# A minibinder against an Actinoplanes family 2 glycosyltransferase

The target was a glycosyltransferase family 2 protein from Actinoplanes.

Target sequence: MLISVVVPVYNEEHFLRACLDAILRQHEPVHEIVVVDNGSDDATPRILDEYAGRVTILHEPRRGVQHARNRGLDAATGDVLGRIDADTR

Starting binder: DEEEIEELESRIRELKDELARRRGDPIRISVSVRPKKGEPNAEMMQPLIKFMLRAIADILRELLEEAEEQ

Predicted starting complex, target first:
Amino acid sequence: MLISVVVPVYNEEHFLRACLDAILRQHEPVHEIVVVDNGSDDATPRILDEYAGRVTILHEPRRGVQHARNRGLDAATGDVLGRIDADTR
Amino acid sequence: DEEEIEELESRIRELKDELARRRGDPIRISVSVRPKKGEPNAEMMQPLIKFMLRAIADILRELLEEAEEQ
Repeated sequence: MLISVVVPVYNEEHFLRACLDAILRQHEPVHEIVVVDNGSDDATPRILDEYAGRVTILHEPRRGVQHARNRGLDAATGDVLGRIDADTR
Repeated sequence: DEEEIEELESRIRELKDELARRRGDPIRISVSVRPKKGEPNAEMMQPLIKFMLRAIADILRELLEEAEEQ
């Protein structure tokens, strides 16, 4: 069973590392991580660059969390999809 | 299996409460699970539910540790 995790993100520089690291260190391997940057203007894009090669990075210029969620869920290729996002300001 | 889920949910609640006390406001995390195609069933979803709950617990633990280092 292939697990895809979708992470829509907008200006979550303080949550993002904790989130990606938690997914990546699971004993059960994840099939893919799809991160959708919804036009962040904080450190989020720079943090995502550190995970290049380990996550799929997509961009959704249309503002709105549901747009970013839909972009990631549509792109995910696993058998089952987990979605997680947060507002930790 | 259901026992592990209940334990994880209880732990997540504790971690959220502790972190909210340190931050002064509650943490908002949204999560959902579903199959890519078709209808969900418990045997298919239970491994994913556990995976996501473990991830949430780890996220909260990391954020709490960062807050305590302040």

Nothing was measured in the lab: all structures and effects on binding were computed.

## The second helix and the strand

The M44V+L63K variant's predicted affinity sank below that of the starting design, which remained the template for further edits. In the binder's second helix, Met44 had packed against target Val80, which valine only grazed. Leu63 had rested on target Ala18, whereas lysine hydrogen-bonded to the His14 backbone. Either loss of nonpolar packing could have been responsible.

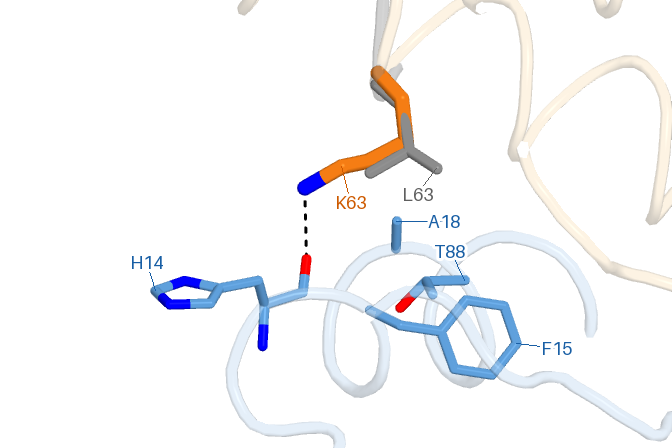
L63K near target His14, Phe15, Ala18 and Thr88, with the old side chain gray, the new one orange and target residues blue. The close-ups each come from a single predicted structure, whose polar contacts are dashed; the discussion ignores those that don't recur across predictions.

With R34Q+K36L, predicted affinity rose, and this variant became the template. Binder Gln34 kept arginine's strand pairing and packing with target Leu81. In the following loop, Leu36 gave up lysine's hydrogen bonds to target backbone at Leu73, Asp74 and Ala76, but packed against Ala76, Gly78, Val80 and Leu81. Binder Lys37 also gained a backbone hydrogen bond and salt bridge with target Asp79. Leucine plausibly suited this largely nonpolar patch, though neither edit was tested alone.

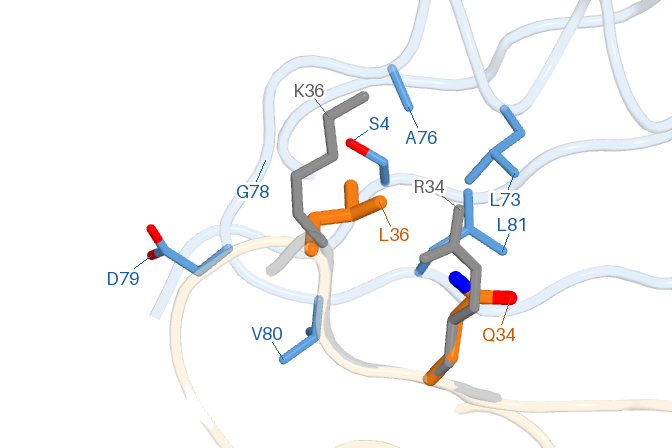
K36L and R34Q beside target Ala76, Gly78, Asp79, Val80 and Leu81.

R28T+E62Q was predicted to reduce affinity and was dropped. On the binder's strand, Thr28 kept the backbone pairing with target Asp87 but lost arginine's packing and salt bridge. In the second helix, Gln62 exchanged glutamate's salt bridge with target Arg25 for a hydrogen bond to the Ala18 backbone. The cost could not be assigned to either change.

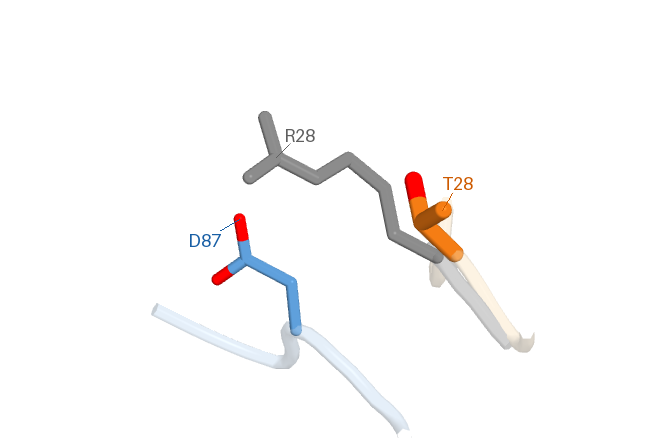
R28T beside target Asp87.

The P40L+M44D+E62Q variant's predicted affinity stayed level with the template, which was kept. Binder loop residue Leu40 reached target Val80, while Asp44 lost methionine's packing on Met1 and Val80, so one may have offset the other. Gln62 now hydrogen-bonded to target Arg25, suggesting that a neutral partner could serve there.

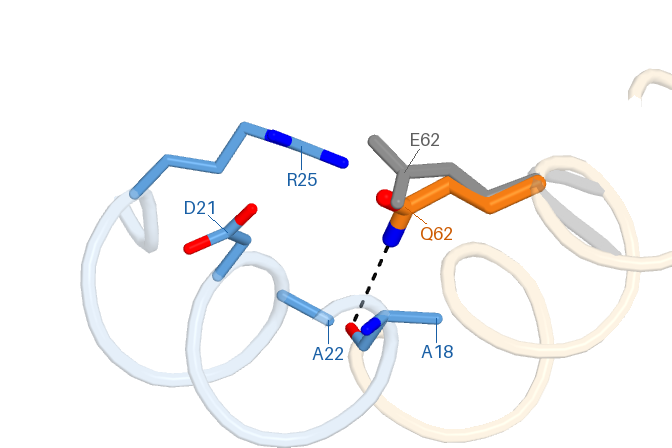
E62Q with target Ala18, Asp21, Ala22 and Arg25.

## The loops flanking the strand

With I27L+L36F+I59L, predicted affinity fell sharply. Binder Leu27 lost isoleucine's contact with target Thr88, and binder Arg23 lost its hydrogen bond to the same residue. Phe36 no longer packed against target Gly78 or Val80, perhaps because a rigid ring fitted less well than leucine. Helical Leu59 kept isoleucine's partners, so suspicion fell on the loops.

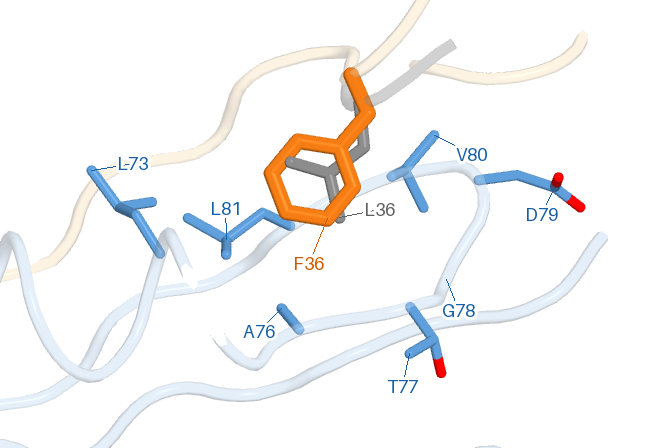
L36F against target Leu73 and the stretch from Ala76 to Leu81.

I29N+L36H+D58E was classed as strongly affinity-reducing in the prediction. Binder Asn29 put a polar group against target Phe15, where isoleucine had packed, and the neighbouring strand pairing with Asp87 was disrupted. His36 hydrogen-bonded to target backbone, much as the original lysine had, and lost the Gly78 contact. Glu58 preserved aspartate's contacts with target Ala22 and Arg25, making it the least likely cause.

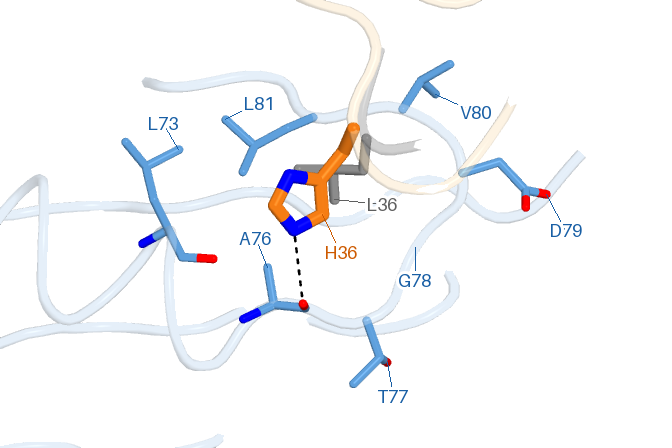
L36H with target Leu73, Ala76, Asp79, Val80 and Leu81.

The L36E+F51M+E62D variant's predicted affinity dropped below the template. Binder Glu36 lost leucine's packing on target Ala76 and Val80 and brought a negative charge beside Asp79, from which binder Lys37 lost its backbone bond. In the second helix, Met51 missed target Ile23, which phenylalanine had reached, and the shorter Asp62 kept its salt bridge but left Ala18. Each edit gave up some nonpolar contact.

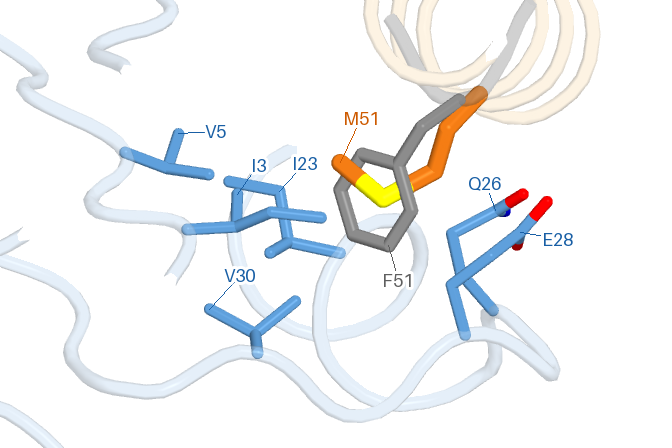
F51M among target Ile3, Val5, Ile23, Gln26, Glu28 and Val30.

With I29L+L36N+M52E, computed affinity fell steeply. Binder Leu29 still touched target Phe15, but Asn36 traded packing on Ala76 and Val80 for hydrogen bonds to backbone, and binder Lys37 let go of Asp79. Helical Met52 had lain across target Val5, Gly82 and Ile84; of these, glutamate kept only Gly82. Placing a charge on that hydrophobic surface was probably expensive.

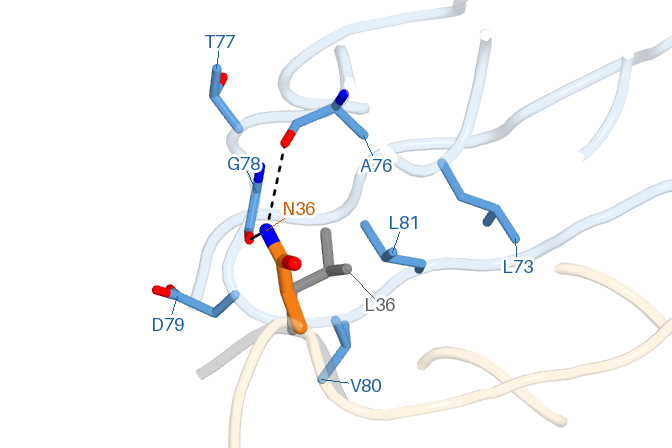
L36N beside target Ala76, Gly78, Asp79 and Leu81.

## The strand and the helix beside it

R28S+V31Y was predicted to be affinity-neutral and was not carried forward. Binder Ser28 kept the backbone pairing with target Asp87 without arginine's salt bridge, suggesting that the charge was dispensable. Further along the strand, Tyr31 only brushed target Arg83, as valine had.

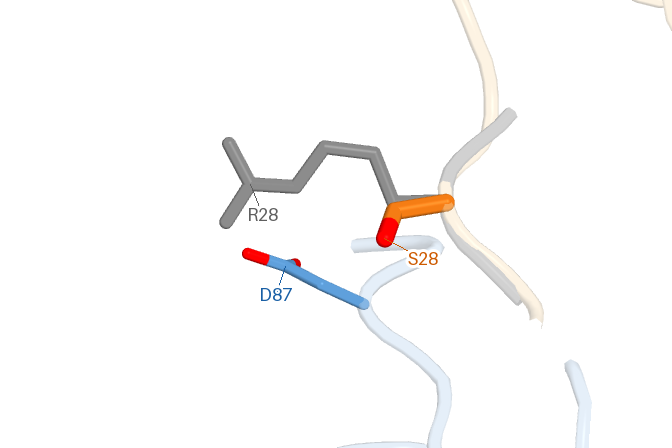
R28S next to target Asp87.

The V31D+M52S variant's predicted affinity sank far below the template. Binder Asp31 remained marginal to the interface, while Ser52 lost all of methionine's packing on target Val5, Gly82 and Ile84. Together with the glutamate variant, this pointed to a need for nonpolar bulk at position 52, although aspartate might also have destabilized the strand.

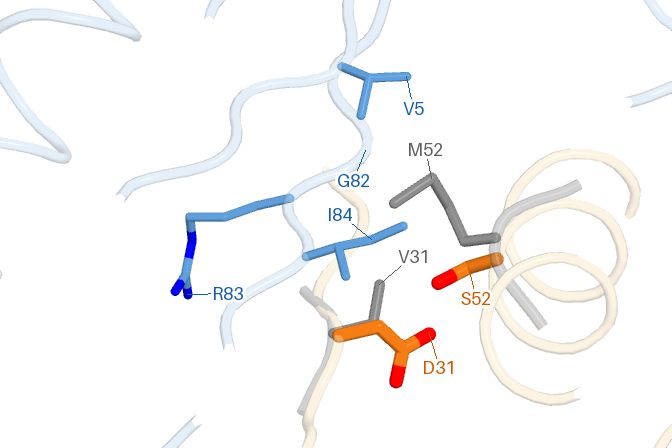
M52S and V31D near target Val5, Gly82, Arg83 and Ile84.

With V31Y+E62Q+L64I, predicted affinity stayed about where it was, and so did the template. Binder Tyr31 again only skimmed target Arg83, and helical position 64 made no lasting contact before or after. Gln62 kept its packing on target Ala18 and replaced the Arg25 salt bridge with a hydrogen bond, apparently an adequate substitute.

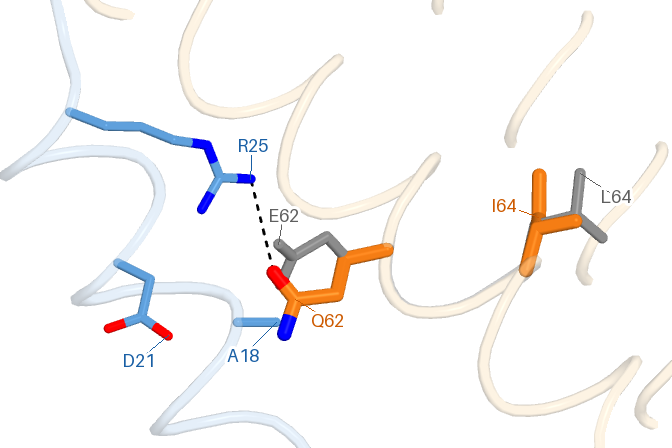
E62Q and L64I, with target Ala18, Asp21 and Arg25.

## The edges of the interface

K37R+M44I+P47V also came out affinity-neutral in the prediction and was set aside. Binder Arg37 exchanged lysine's salt bridge with target Asp79 for hydrogen bonds to the Thr77 and Gly78 backbone. Ile44 lost methionine's contact with target Val80, while Val47 packed on Met1, which proline had hardly reached. These looked like even trades.

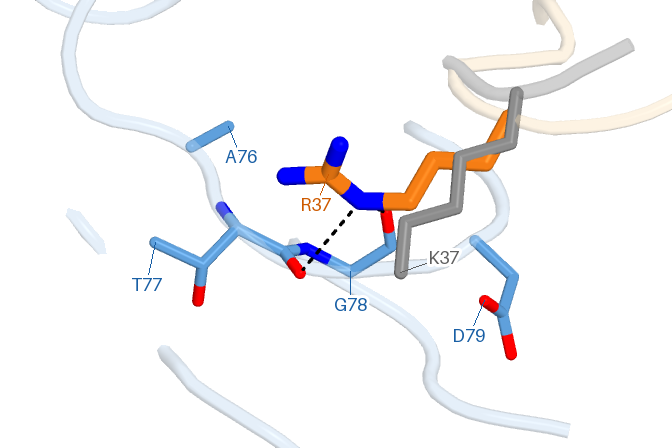
K37R alongside target Ala76, Thr77, Gly78 and Asp79.

The R23W+R54K+I56V variant's predicted affinity fell below the template. In the binder's first helix, Trp23 packed on target Thr88 but lacked arginine's hydrogen bond to its backbone. In the second, the shorter Val56 no longer reached target Ile84, while Lys54 stayed as peripheral as arginine. The Ile84 contact had also disappeared in neutral variants, so the lost hydrogen bond seemed the likelier cause.

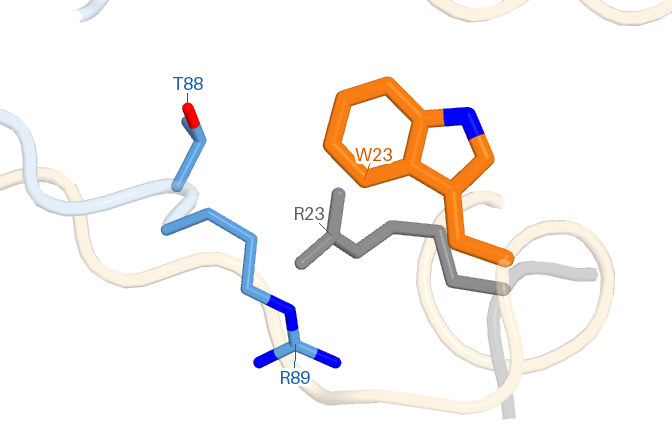
R23W near target Thr88 and Arg89.

With R28S+A57I+E62Q, computed affinity was essentially unchanged, and the template stood. Binder Ser28 retained its backbone pairing with target Asp87, Gln62 hydrogen-bonded to target Arg25, and helical position 57 stayed clear of the target. The same salt bridges had gone in R28T+E62Q, so their loss alone did not explain that earlier drop.

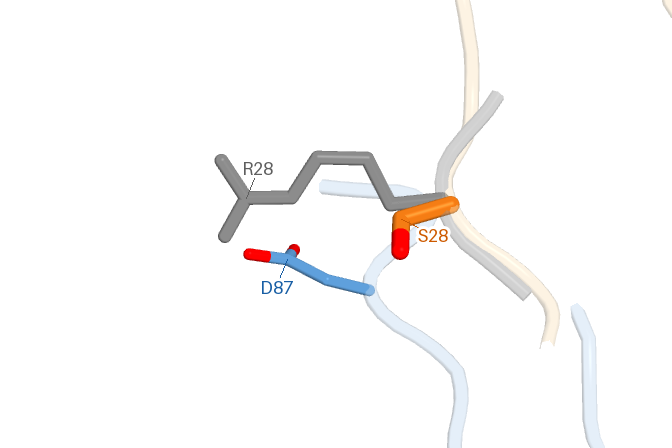
R28S facing target Asp87.

D25R+N41T+P47R was predicted to enhance affinity and became the template. In the loop before the strand, binder Arg25 hydrogen-bonded to the backbone of target Arg89, where aspartate had made no stable contact. Binder Arg47 packed on target Met1 and formed a salt bridge with Glu28, while loop position 41 stayed off the target. Valine had reached Met1 without an overall gain, so the arginines' polar contacts were the plausible source, though neither was isolated.

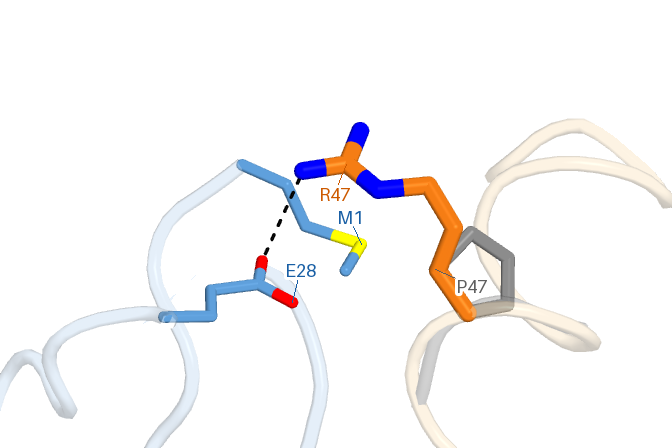
P47R with target Met1 and Glu28.

## The strand's start and the target's helical face

The R28I+I29G+Q34K variant's predicted affinity dropped far below the new template. Binder Ile28 lost arginine's backbone pairing with target Asp87, and Gly29 gave up isoleucine's packing on Phe15 and Thr88. Binder Ile27 took over the Asp87 pairing, suggesting that the strand had slipped, perhaps loosened by the flexible glycine. Lys34 kept glutamine's contacts with target Leu81.

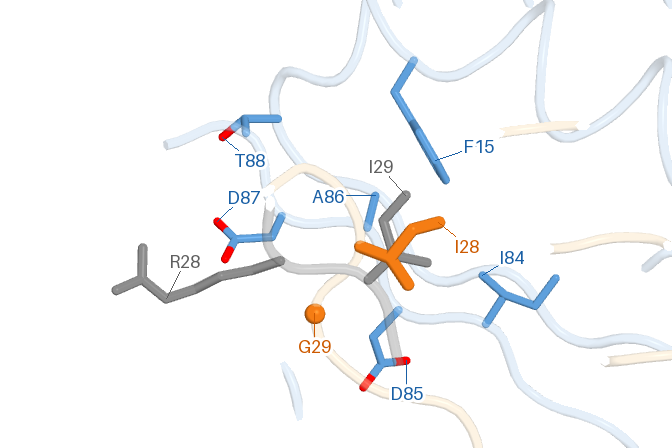
R28I and I29G near target Phe15 and the stretch from Ile84 to Thr88.

With R28Q+I29V+D58S, predicted affinity held steady, and the template was retained. Binder Gln28 preserved the pairing with target Asp87, and Val29 still packed on Phe15, though no longer on Thr88. Valine, beta-branched like isoleucine, may have kept the strand in place. Helical Ser58 swapped aspartate's packing on target Ala22 for a hydrogen bond to Arg25.

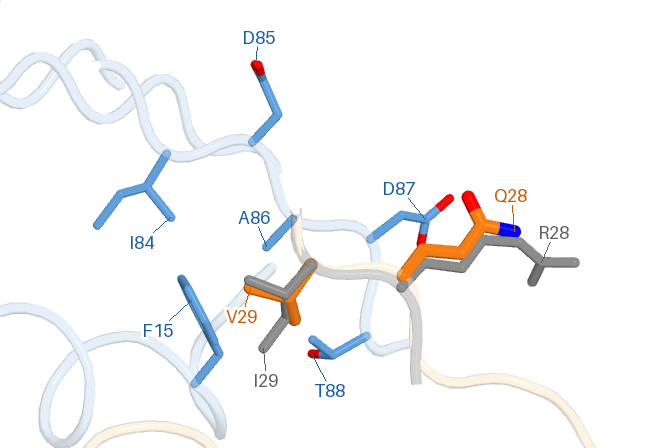
I29V and R28Q with target Phe15, Ile84, Asp87 and Thr88.

P40K+A55V was classed as neutral for predicted affinity and was not adopted. Binder Lys40 lost proline's contact with target Val80. Helical Val55 packed against target Ile23 and Gln26, which alanine had scarcely touched, but binder Phe51 lost Ile23. The extra bulk seemed merely to redistribute the packing.

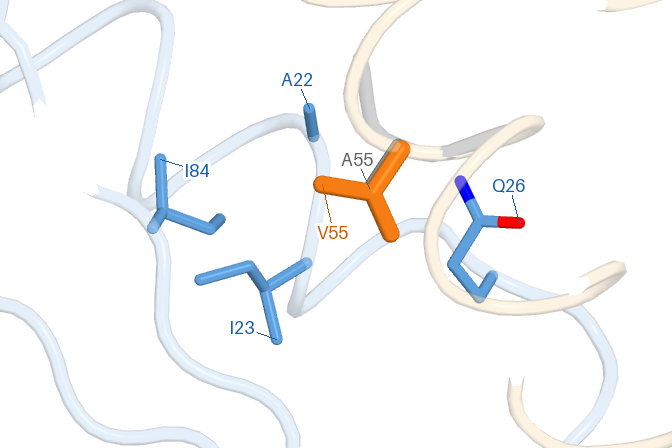
A55V among target Ala22, Ile23, Gln26 and Ile84.

## What the target wants from a binder

The best design carried D25R+R34Q+K36L+N41T+P47R. It was predicted to bind more strongly than the start, with a confidently modelled interface.

Final binder: DEEEIEELESRIRELKDELARRRGRPIRISVSVQPLKGEPTAEMMQRLIKFMLRAIADILRELLEEAEEQ

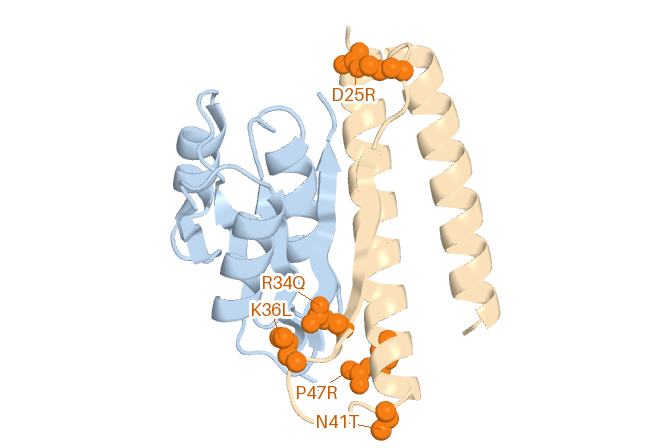
The whole final complex, target pale blue and binder pale orange, with side chains that differ from the start as orange spheres.

The predictions favored a binder strand and loop pairing through backbone at positions 28, 30, 32, 34, 36 and 37 with the target's edge from Asp87 back to Asp79. Along it, they preferred isoleucine or valine at binder position 29, against target Phe15, and leucine at 36, against target Ala76, Val80 and Leu81.

The binder's second helix supplied the hydrophobic face: Leu48 and Phe51 around target Ile3, Met52 over Val5, Gly82 and Ile84, and Ile59 and Leu63 against Phe15 and Ala18. At the edges, the favored design had arginines at binder positions 23 and 25, bonding to the target's terminal backbone, and at 47, facing target Glu28. Salt bridges from binder positions 28, 37 and 62 appeared replaceable.

The predictions argued against polar or charged residues at binder position 52, polar or aromatic ones at 36, and glycine, asparagine or leucine at 29. Because edits always came in groups, these preferences remained inferences.